# Fitting a nanobody to ResA, edit by edit

A surface that mixes oily side chains, charges and exposed backbone poses an awkward chemical problem: a binder must cover the nonpolar parts while replacing the hydrogen bonds that the polar parts make with water. This site on ResA, a thiol-disulfide oxidoreductase from Paenibacillus, spreads that mixture across strands, loops and helices.

Target sequence: MSPIIPRRSKLIWLFGGLLAAALTYTLLTTSLTKPNHMIRNGSLAPDIQVTTLEGTSIKLSDYRGKGVLLNFWGSWCGPCVNEMPKLKEAYESGIAGVEVLAVNVGESKGTILEFAQKHKLTFPILTDPAGEAAEAYRVNGLPATFVVDAEGQVKQVVPGELTSTEQIKALLNSVQPDASS

Starting nanobody: EVQLVESGGGLVQPGGSLRLSCAASGFDFEDYIMSWVRQAPGKGLEWIGRIFGYGITNYNPSLESLVTISRDNSKNTLYLQMNSLRAEDTATYYCARVVLPGSNPYSLDYMDVWGQGTTVTVSS

Computed backbone of the complex, before any changes:
């Protein structure tokens, strides 16, 4: 029995098969990984977990049934500071069925508390010290604002400074749920 | 068991002052926003205001000149100071724990635990 087995061709096929499987796996995992895009109008808002300044954990999904203006900011950010009085005024106007959630990105509780007290911020302040909520929203710069409806869909994205109380009220009104619901 | 117990209600003359207390137990009081709400006879619930764990307050604009909310986290106690009381301030006064930060000053949403209330009567 004189077996002439082309070992090199079998090894080439095996090696080629493993390489093809590795390439297929890489292509599939790359294709299944979403591109790094800004959150768009109509997207489902990422469900984030953030911590209140007092230390209580909350999720964005806890606010289903309400419109939400989700604002990412930092105390060092001049445009963020400029919009705070306008955000406060719009919040204090009392538009029914909407919430303002101001998420501080990457700062310590002590820094945020000092800023909130100095500027008498009366809207809810949330913390994102590791930047995970900002990352989930693909925030590239501050401030960034996401307007989320009662079903959890992003209706508007506003990169950069909110420039007037009227603009902010219009954003809140755009996600106000029906009075009958 | 989470409990809130109001006290300090009673009869007061018009123009008088009254301080209500709310004793909290069964939870980490300093971690929660606390709120005051009132209900006049035959009327709906009216939000008075809230106080953050760190002491910042929001008030119903129609009541802001009449009320002051404070808290003593070392005593697990919430307070409502009322001044220049009028007959229309006759109501049952409730304290409530806020489980989610709500931003609407008229909203009663996100209040999970309420006290039994204390009655204030303003009458000459």
């Amino acid at each position: 029995m004189s077996p002439i087995i082309p070992r090199r061709s079998k090894l080439i096929w095996l090696f080629g098969g493993l390489l093809a499987a590795a390439l297929t796996y890489t292509l599939l995992t790359t294709s299944l990984t979403k591109p790094n895009h800004m959150i768009r109008n109509g997207s489902l808002a990422p469900d984030i977990q953030v911590t209140t300044l007092e230390g209580t954990s909350i999720k964005l999904s806890d606010y289903r049934g309400k419109g939400v203006l989700l604002n990412f900011w930092g105390s060092w950010c001049g445009p963020c500071v400029n919009e705070m009085p306008k955000l406060k005024e719009a919040y204090e106007s009392g538009i029914a069925g909407v919430e303002v959630l101001a998420v501080n990105v990457g700062e310590s509780k002590g820094t945020i508390l000092e800023f909130a007290q100095k500027h008498k911020l009366t809207f809810p302040i949330l913390t994102d010290p590791a930047g995970e909520a900002a990352e989930a929203y693909r925030v590239n710069g501050l401030p960034a604002t996401f307007v989320v409806d009662a079903e959890g869909q992003v209706k508007q994205v506003v990169p950069g400074e909110l420039t007037s109380t009227e603009q902010i009220k219009a954003l809140l009104n755009s996600v106000q749920p029906d009075a009958s619901s | 068991e989470v409990q809130l117990v109001e006290s300090g209600g009673g009869l007061v003359q018009p123009g008088g002052s009254l301080r209500l207390s709310c004793a909290a137990s069964g939870f980490d009081f300093e971690d929660y926003i606390m709120s005051w709400v009132r209900q006049a006879p035959g009327k709906g619930l009216e939000w008075i205001g809230r106080i953050f764990g760190y002491g910042i307050t929001n008030y119903n604009p129609s009541l802001e000149s009449l009320v002051t909310i404070s808290r003593d986290n070392s005593k697990n106690t919430l307070y409502l100071q009322m001044n220049s009381l009028r007959a229309e301030d006759t109501a049952t006064y409730y304290c409530a724990r806020v489980v989610l930060p709500g931003s609407n000053p008229y909203s009663l949403d996100y209040m999970d635990v309420w006290g039994q209330g204390t009655t204030v009567t303003v009458s000459s």

All structures and outcomes here are computed predictions, untested by experiment. Each variant is made from, and compared with, the best design so far, called the working design.

## N58A

When N58A is introduced, the predicted complex with the target is tighter. Asn58, in the binder's CDR2 loop, rests against target Thr122 and hydrogen-bonds to its backbone. Alanine gives up the bond but keeps the packing, which suggests that the amide does not repay the cost of shedding its water. N58A joins the working design.

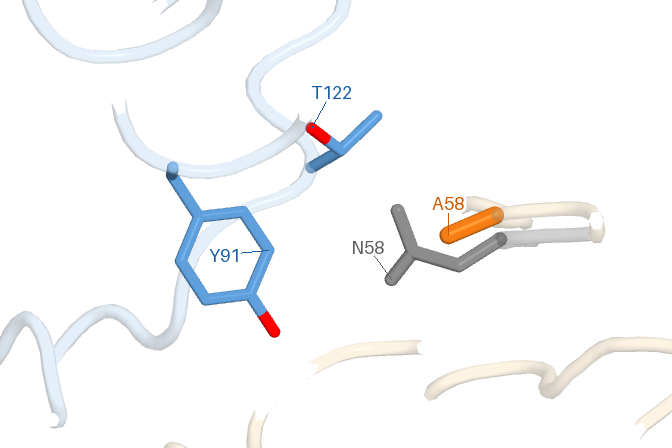
N58A beside target Tyr91 and Thr122, with the old side chain gray, the new one orange and target residues blue. Each close-up shows one of several predicted models, with close polar atoms joined by dashes; the text counts only contacts that most of the models share.

## I33P+A58N

In the I33P+A58N variant, predicted binding is far weaker than in the working design. No reliable binding arrangement emerges. One edit reverses the previous gain, while the other replaces CDR1's Ile33, which only grazes target Glu54. Proline may distort the backbone there, though its effect is not isolated.

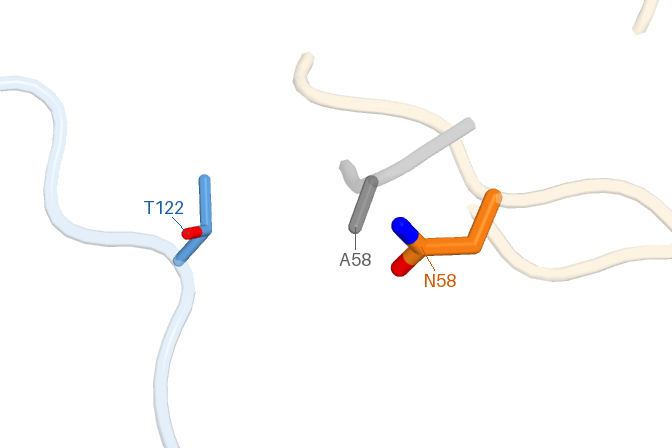
A58N beside target Thr122.

## F52M

Predicted affinity after F52M is reduced. Phe52 in CDR2 lies against target Glu54, Thr122 and Pro124, whereas methionine keeps only Pro124. A long, flexible chain may be costly to hold in place for so little contact, though that does not make a ring essential.

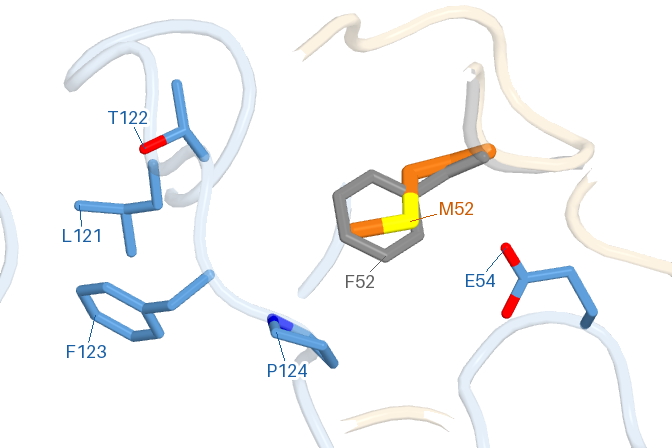
F52M with target Glu54, Thr122 and Pro124.

## F52P+Y54F

When F52P+Y54F is introduced, the modelled complex is far weaker, and its geometry is uncertain. Binder Tyr54 normally sits against target Leu53, Glu54 and Leu113. Phenylalanine removes its hydroxyl, while proline at 52 removes an aromatic ring and constrains the backbone. Either could unsettle CDR2.

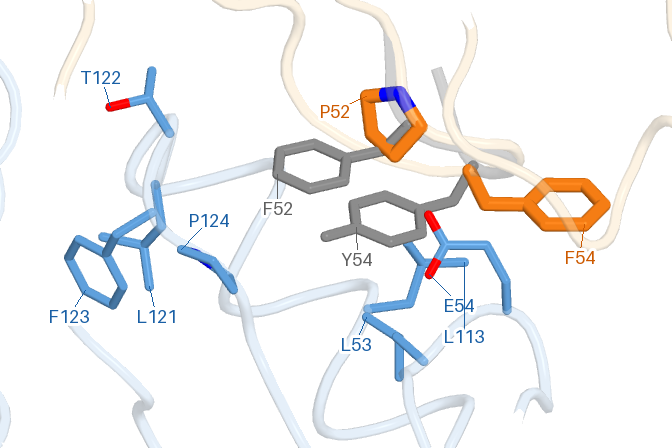
F52P+Y54F laid onto the earlier pose, near target Leu53, Glu54, Leu113 and Pro124.

## Y54W+I56L+G102E

In the Y54W+I56L+G102E variant, binding is predicted to be much weaker, with no dependable placement on the target. The edits enlarge binder Tyr54 and reshape Ile56, which meets target Ala116 and Gln117. They also add a charge at Gly102, where the CDR3 loop skims target Tyr63, Tyr91 and the strand carrying Glu99. Crowding and repulsion are plausible, but no single edit can be blamed.

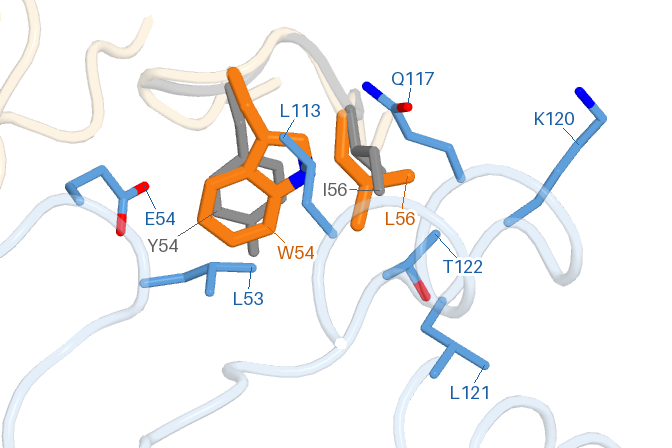
Y54W and I56L laid onto the earlier pose, near target Leu53, Leu113 and Gln117.

## S103V

Computed affinity after S103V is lower. The backbone of binder Ser103 hydrogen-bonds to target Tyr91 and Glu99. Valine keeps the Tyr91 bond and adds packing there, but loses the bond to Glu99. A branched, oily group probably suits this acidic neighbor less well than a small, polar one.

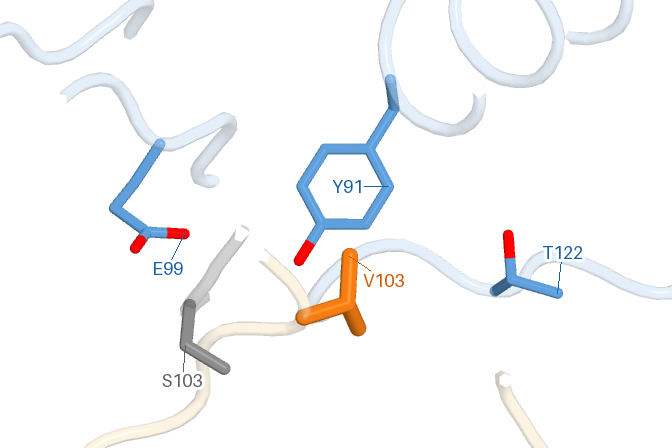
S103V with target Tyr91 and Glu99.

## N104I

When N104I is introduced, the predicted complex is weaker. Binder Asn104 nestles against target Gly94, hydrogen-bonds to the backbone of Gly94 and Ile95, and uses its own backbone to reach Glu99. Isoleucine trades all this for packing against target Tyr91. Losing touch with the Gly94 loop may be the cost, and new CDR2 contacts with target Gln117 and Thr122 do not make up the difference.

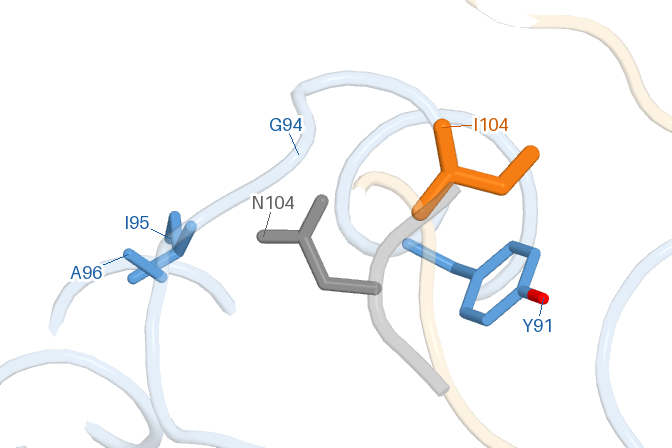
N104I with target Tyr91, Gly94 and Ile95.

## L100N

In the L100N variant, the modelled association is far weaker than in the working design. Leu100 in CDR3 covers target Ile58, Asp62 and Tyr63, while asparagine reaches only Tyr63. The two side chains are similar in shape, so the likely problem is a polar amide on a patch that favors hydrocarbon.

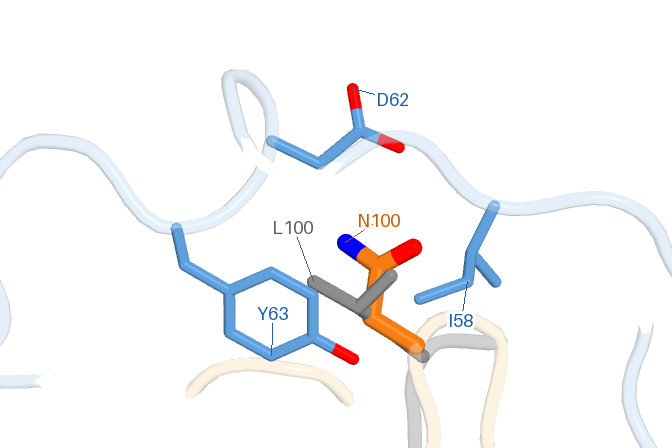
L100N with target Ile58, Asp62 and Tyr63.

## Y54R+T57V+S103T

Expected affinity after Y54R+T57V+S103T is sharply reduced, and the binder finds no convincing position. Arginine replaces the ring facing target Leu53 and Leu113 with a flexible, charged chain. Valine changes a residue that hardly meets target Thr122, and threonine adds a branch near target Glu99. Their individual effects cannot be separated.

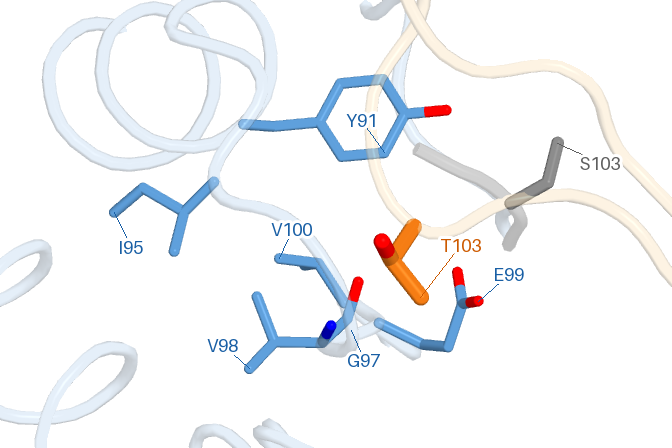
S103T laid onto the earlier pose, near target Tyr91, Glu99 and Val100.

## Y54L

When Y54L is introduced, the computed complex is far weaker. This edit alone leaves the binding geometry unresolved. Leucine is hydrophobic too, so the result suggests that target Leu53, Glu54 and Leu113 need something more specific from binder Tyr54: its flat ring, its reach or its hydroxyl.

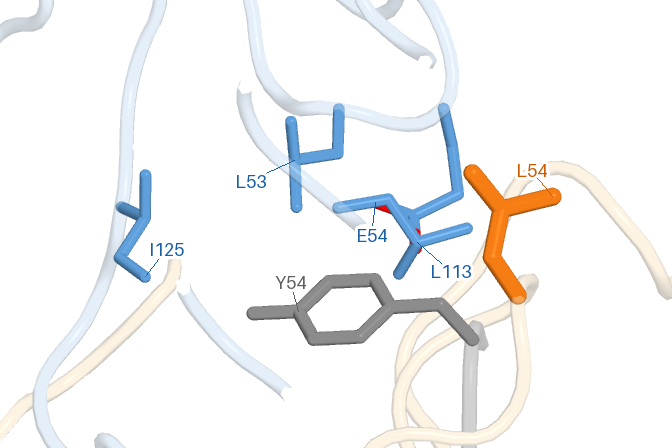
Y54L with target Leu53, Glu54 and Leu113.

## D31E+I33Q+N104P

In the D31E+I33Q+N104P variant, predicted binding is stronger than in the working design. In CDR1, Glu31 retains the backbone hydrogen bond to target Thr56, and Gln33 brushes target Glu54 as isoleucine does. Binder Pro104 gives up asparagine's hydrogen bonds but, unlike Ile104, stays against target Gly94. Elsewhere, binder Ile56 gains contact with target Thr122, and binder Pro101 loses contact with target Ile58.

Proline may hold CDR3 in a useful shape, although the gain belongs to the edits as a group. All three are carried forward.

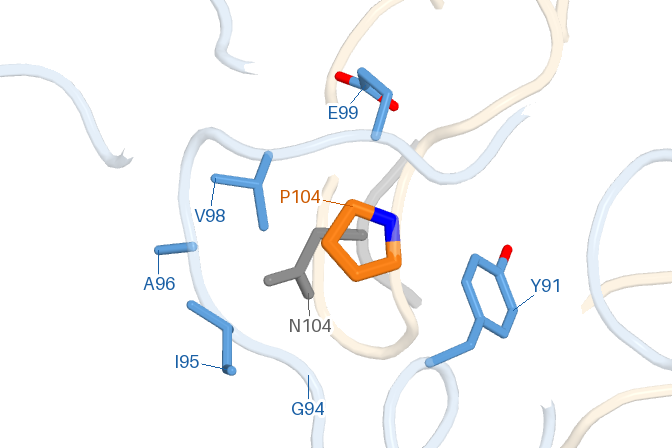
N104P with target Gly94, Ile95 and Glu99.

## F52S+V98N

Predicted affinity after F52S+V98N is greatly reduced, with no trustworthy arrangement of the complex. Serine removes the ring lying against target Glu54, Thr122, Phe123 and Pro124. Binder Val98 has no lasting contact with the target, but it may support CDR3 from within. This pair alone cannot show which loss matters.

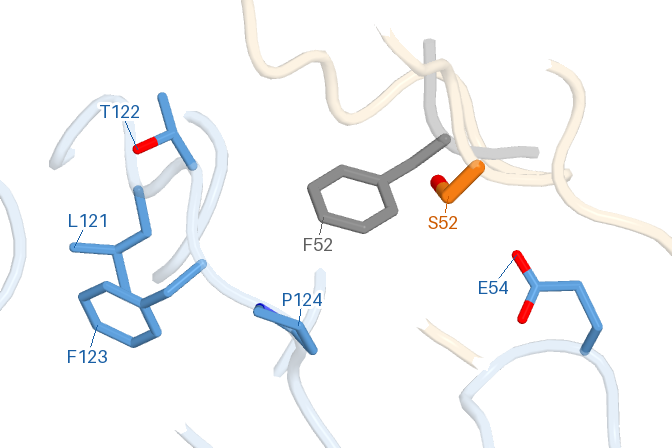
F52S with target Glu54, Thr122, Phe123 and Pro124.

## G102D

When G102D is introduced, the predicted complex is much weaker. The binder shifts, leaving its Asp102 in faint contact with target Glu135, away from glycine's former neighbors. Contacts with target Thr122, Tyr91 and Gly94 are lost as well. The original position probably has little room for a side chain, especially an acidic one near target Glu99.

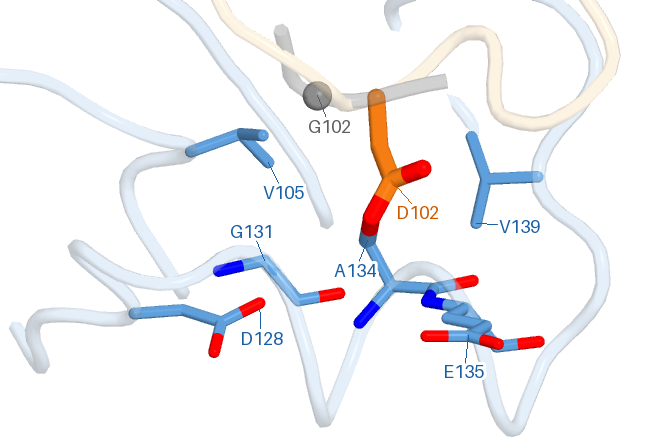
G102D with the old binder laid onto the new pose, near target Ala134 and Glu135.

## F52D+A58S+L100W

In the F52D+A58S+L100W variant, computed binding is far weaker, and no clear binding mode remains. Aspartate could repel target Glu54, serine adds polarity beside target Thr122, and tryptophan may overfill leucine's place by target Ile58 and Tyr63. Any of these could contribute.

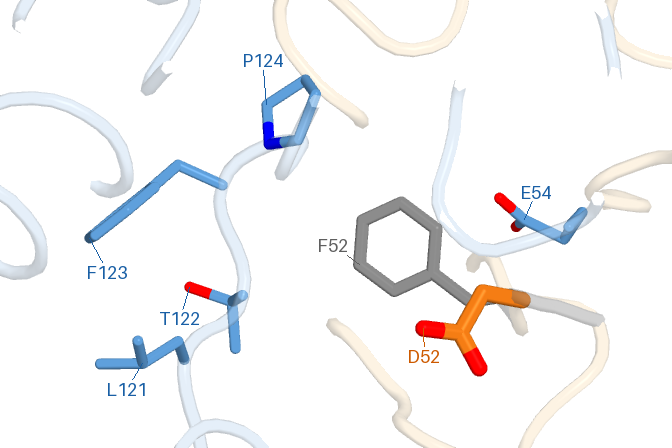
F52D laid onto the earlier pose, near target Glu54, Thr122 and Pro124.

## F52S+Y106G

Predicted affinity after F52S+Y106G is greatly improved. Binder Ser52 gives up phenylalanine's packing and only grazes target Glu54. In CDR3, Tyr106 lightly touches target Gly94, while its replacement makes no consistent contact. These losses do not explain the gain, though removing bulk may let the loops settle more comfortably.

Since F52S also appears in the much poorer F52S+V98N, the accompanying edit clearly matters. Whether serine itself helps is unknown. F52S and Y106G both enter the working design.

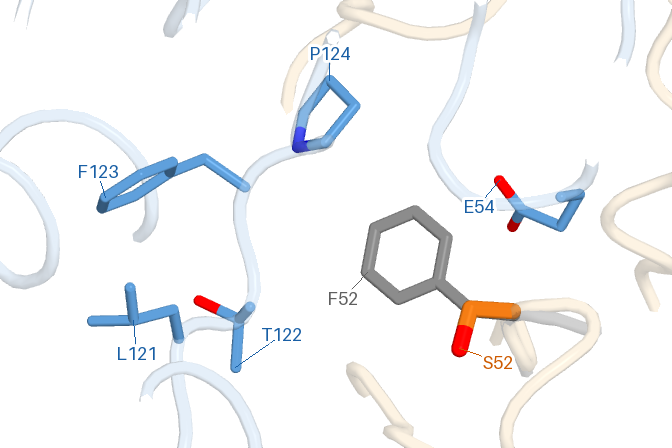
F52S beside target Glu54 and the stretch from Leu121 to Pro124.

## P101S+P105S+D109T

When P101S+P105S+D109T is introduced, the modelled complex is far weaker and cannot be placed reliably. The edits remove the binder's Pro101 ring from target Thr52, Ile58 and Pro124, its Pro105 ring from target Tyr91 and Glu92, and its Asp109 salt bridge to target Lys66. Packing, loop stiffness and charge pairing may all suffer, so the working design stays as it is.

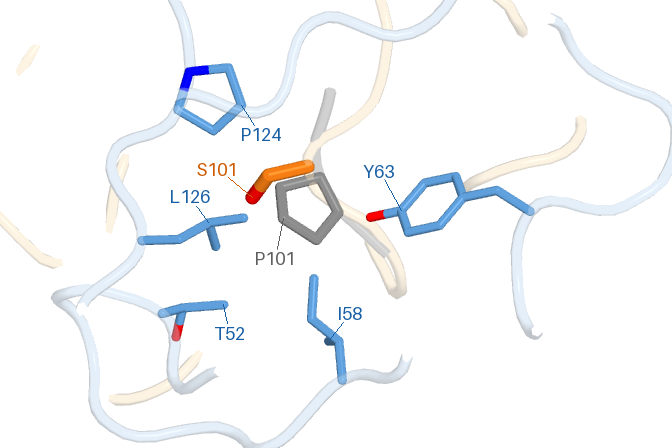
P101S laid onto the earlier pose, near target Thr52, Ile58, Tyr63 and Pro124.

## The final design

The best design carries D31E+I33Q+F52S+N58A+N104P+Y106G. It is predicted to bind far better than the starting nanobody, through a confidently modelled interface.

Final sequence: EVQLVESGGGLVQPGGSLRLSCAASGFDFEEYQMSWVRQAPGKGLEWIGRISGYGITAYNPSLESLVTISRDNSKNTLYLQMNSLRAEDTATYYCARVVLPGSPPGSLDYMDVWGQGTTVTVSS

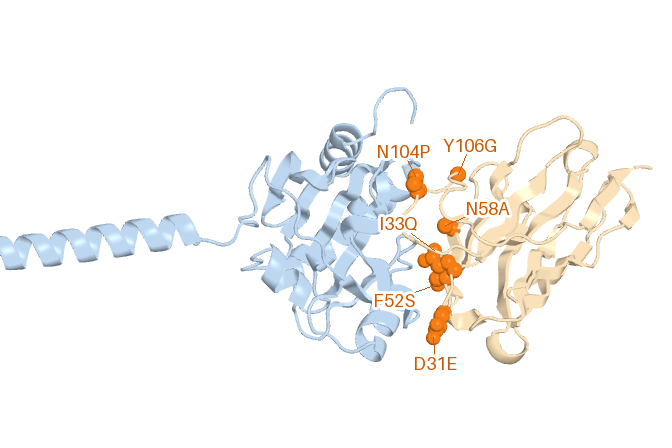
The final complex, with the target pale blue, the binder pale orange and side chains that differ from the start as orange spheres.

## What this target wants

The predictions favor two packing anchors on the binder: tyrosine at 54, against target Leu53, Glu54 and Leu113, and leucine at 100, against target Ile58, Asp62 and Tyr63. They also favor small residues where CDR3 meets the target strand, with Gly102 forming a backbone hydrogen bond to target Val100 and Ser103 bonding to target Tyr91 and Glu99.

Around these, the best model has prolines at binder positions 101, 104 and 105, Ile56 against target Ala116, Gln117 and Thr122, Arg50 bonded to target Tyr91 and Thr122, and Asp109 paired with target Lys66. None of those choices is tested alone. Less bulk is favored with alanine at binder position 58, and with Ser52 and Gly106 as a pair.

On the binder, the predictions argue against methionine at 52, leucine at 54, a polar amide at 100, an acid at 102, and branched, oily side chains at 103 or 104.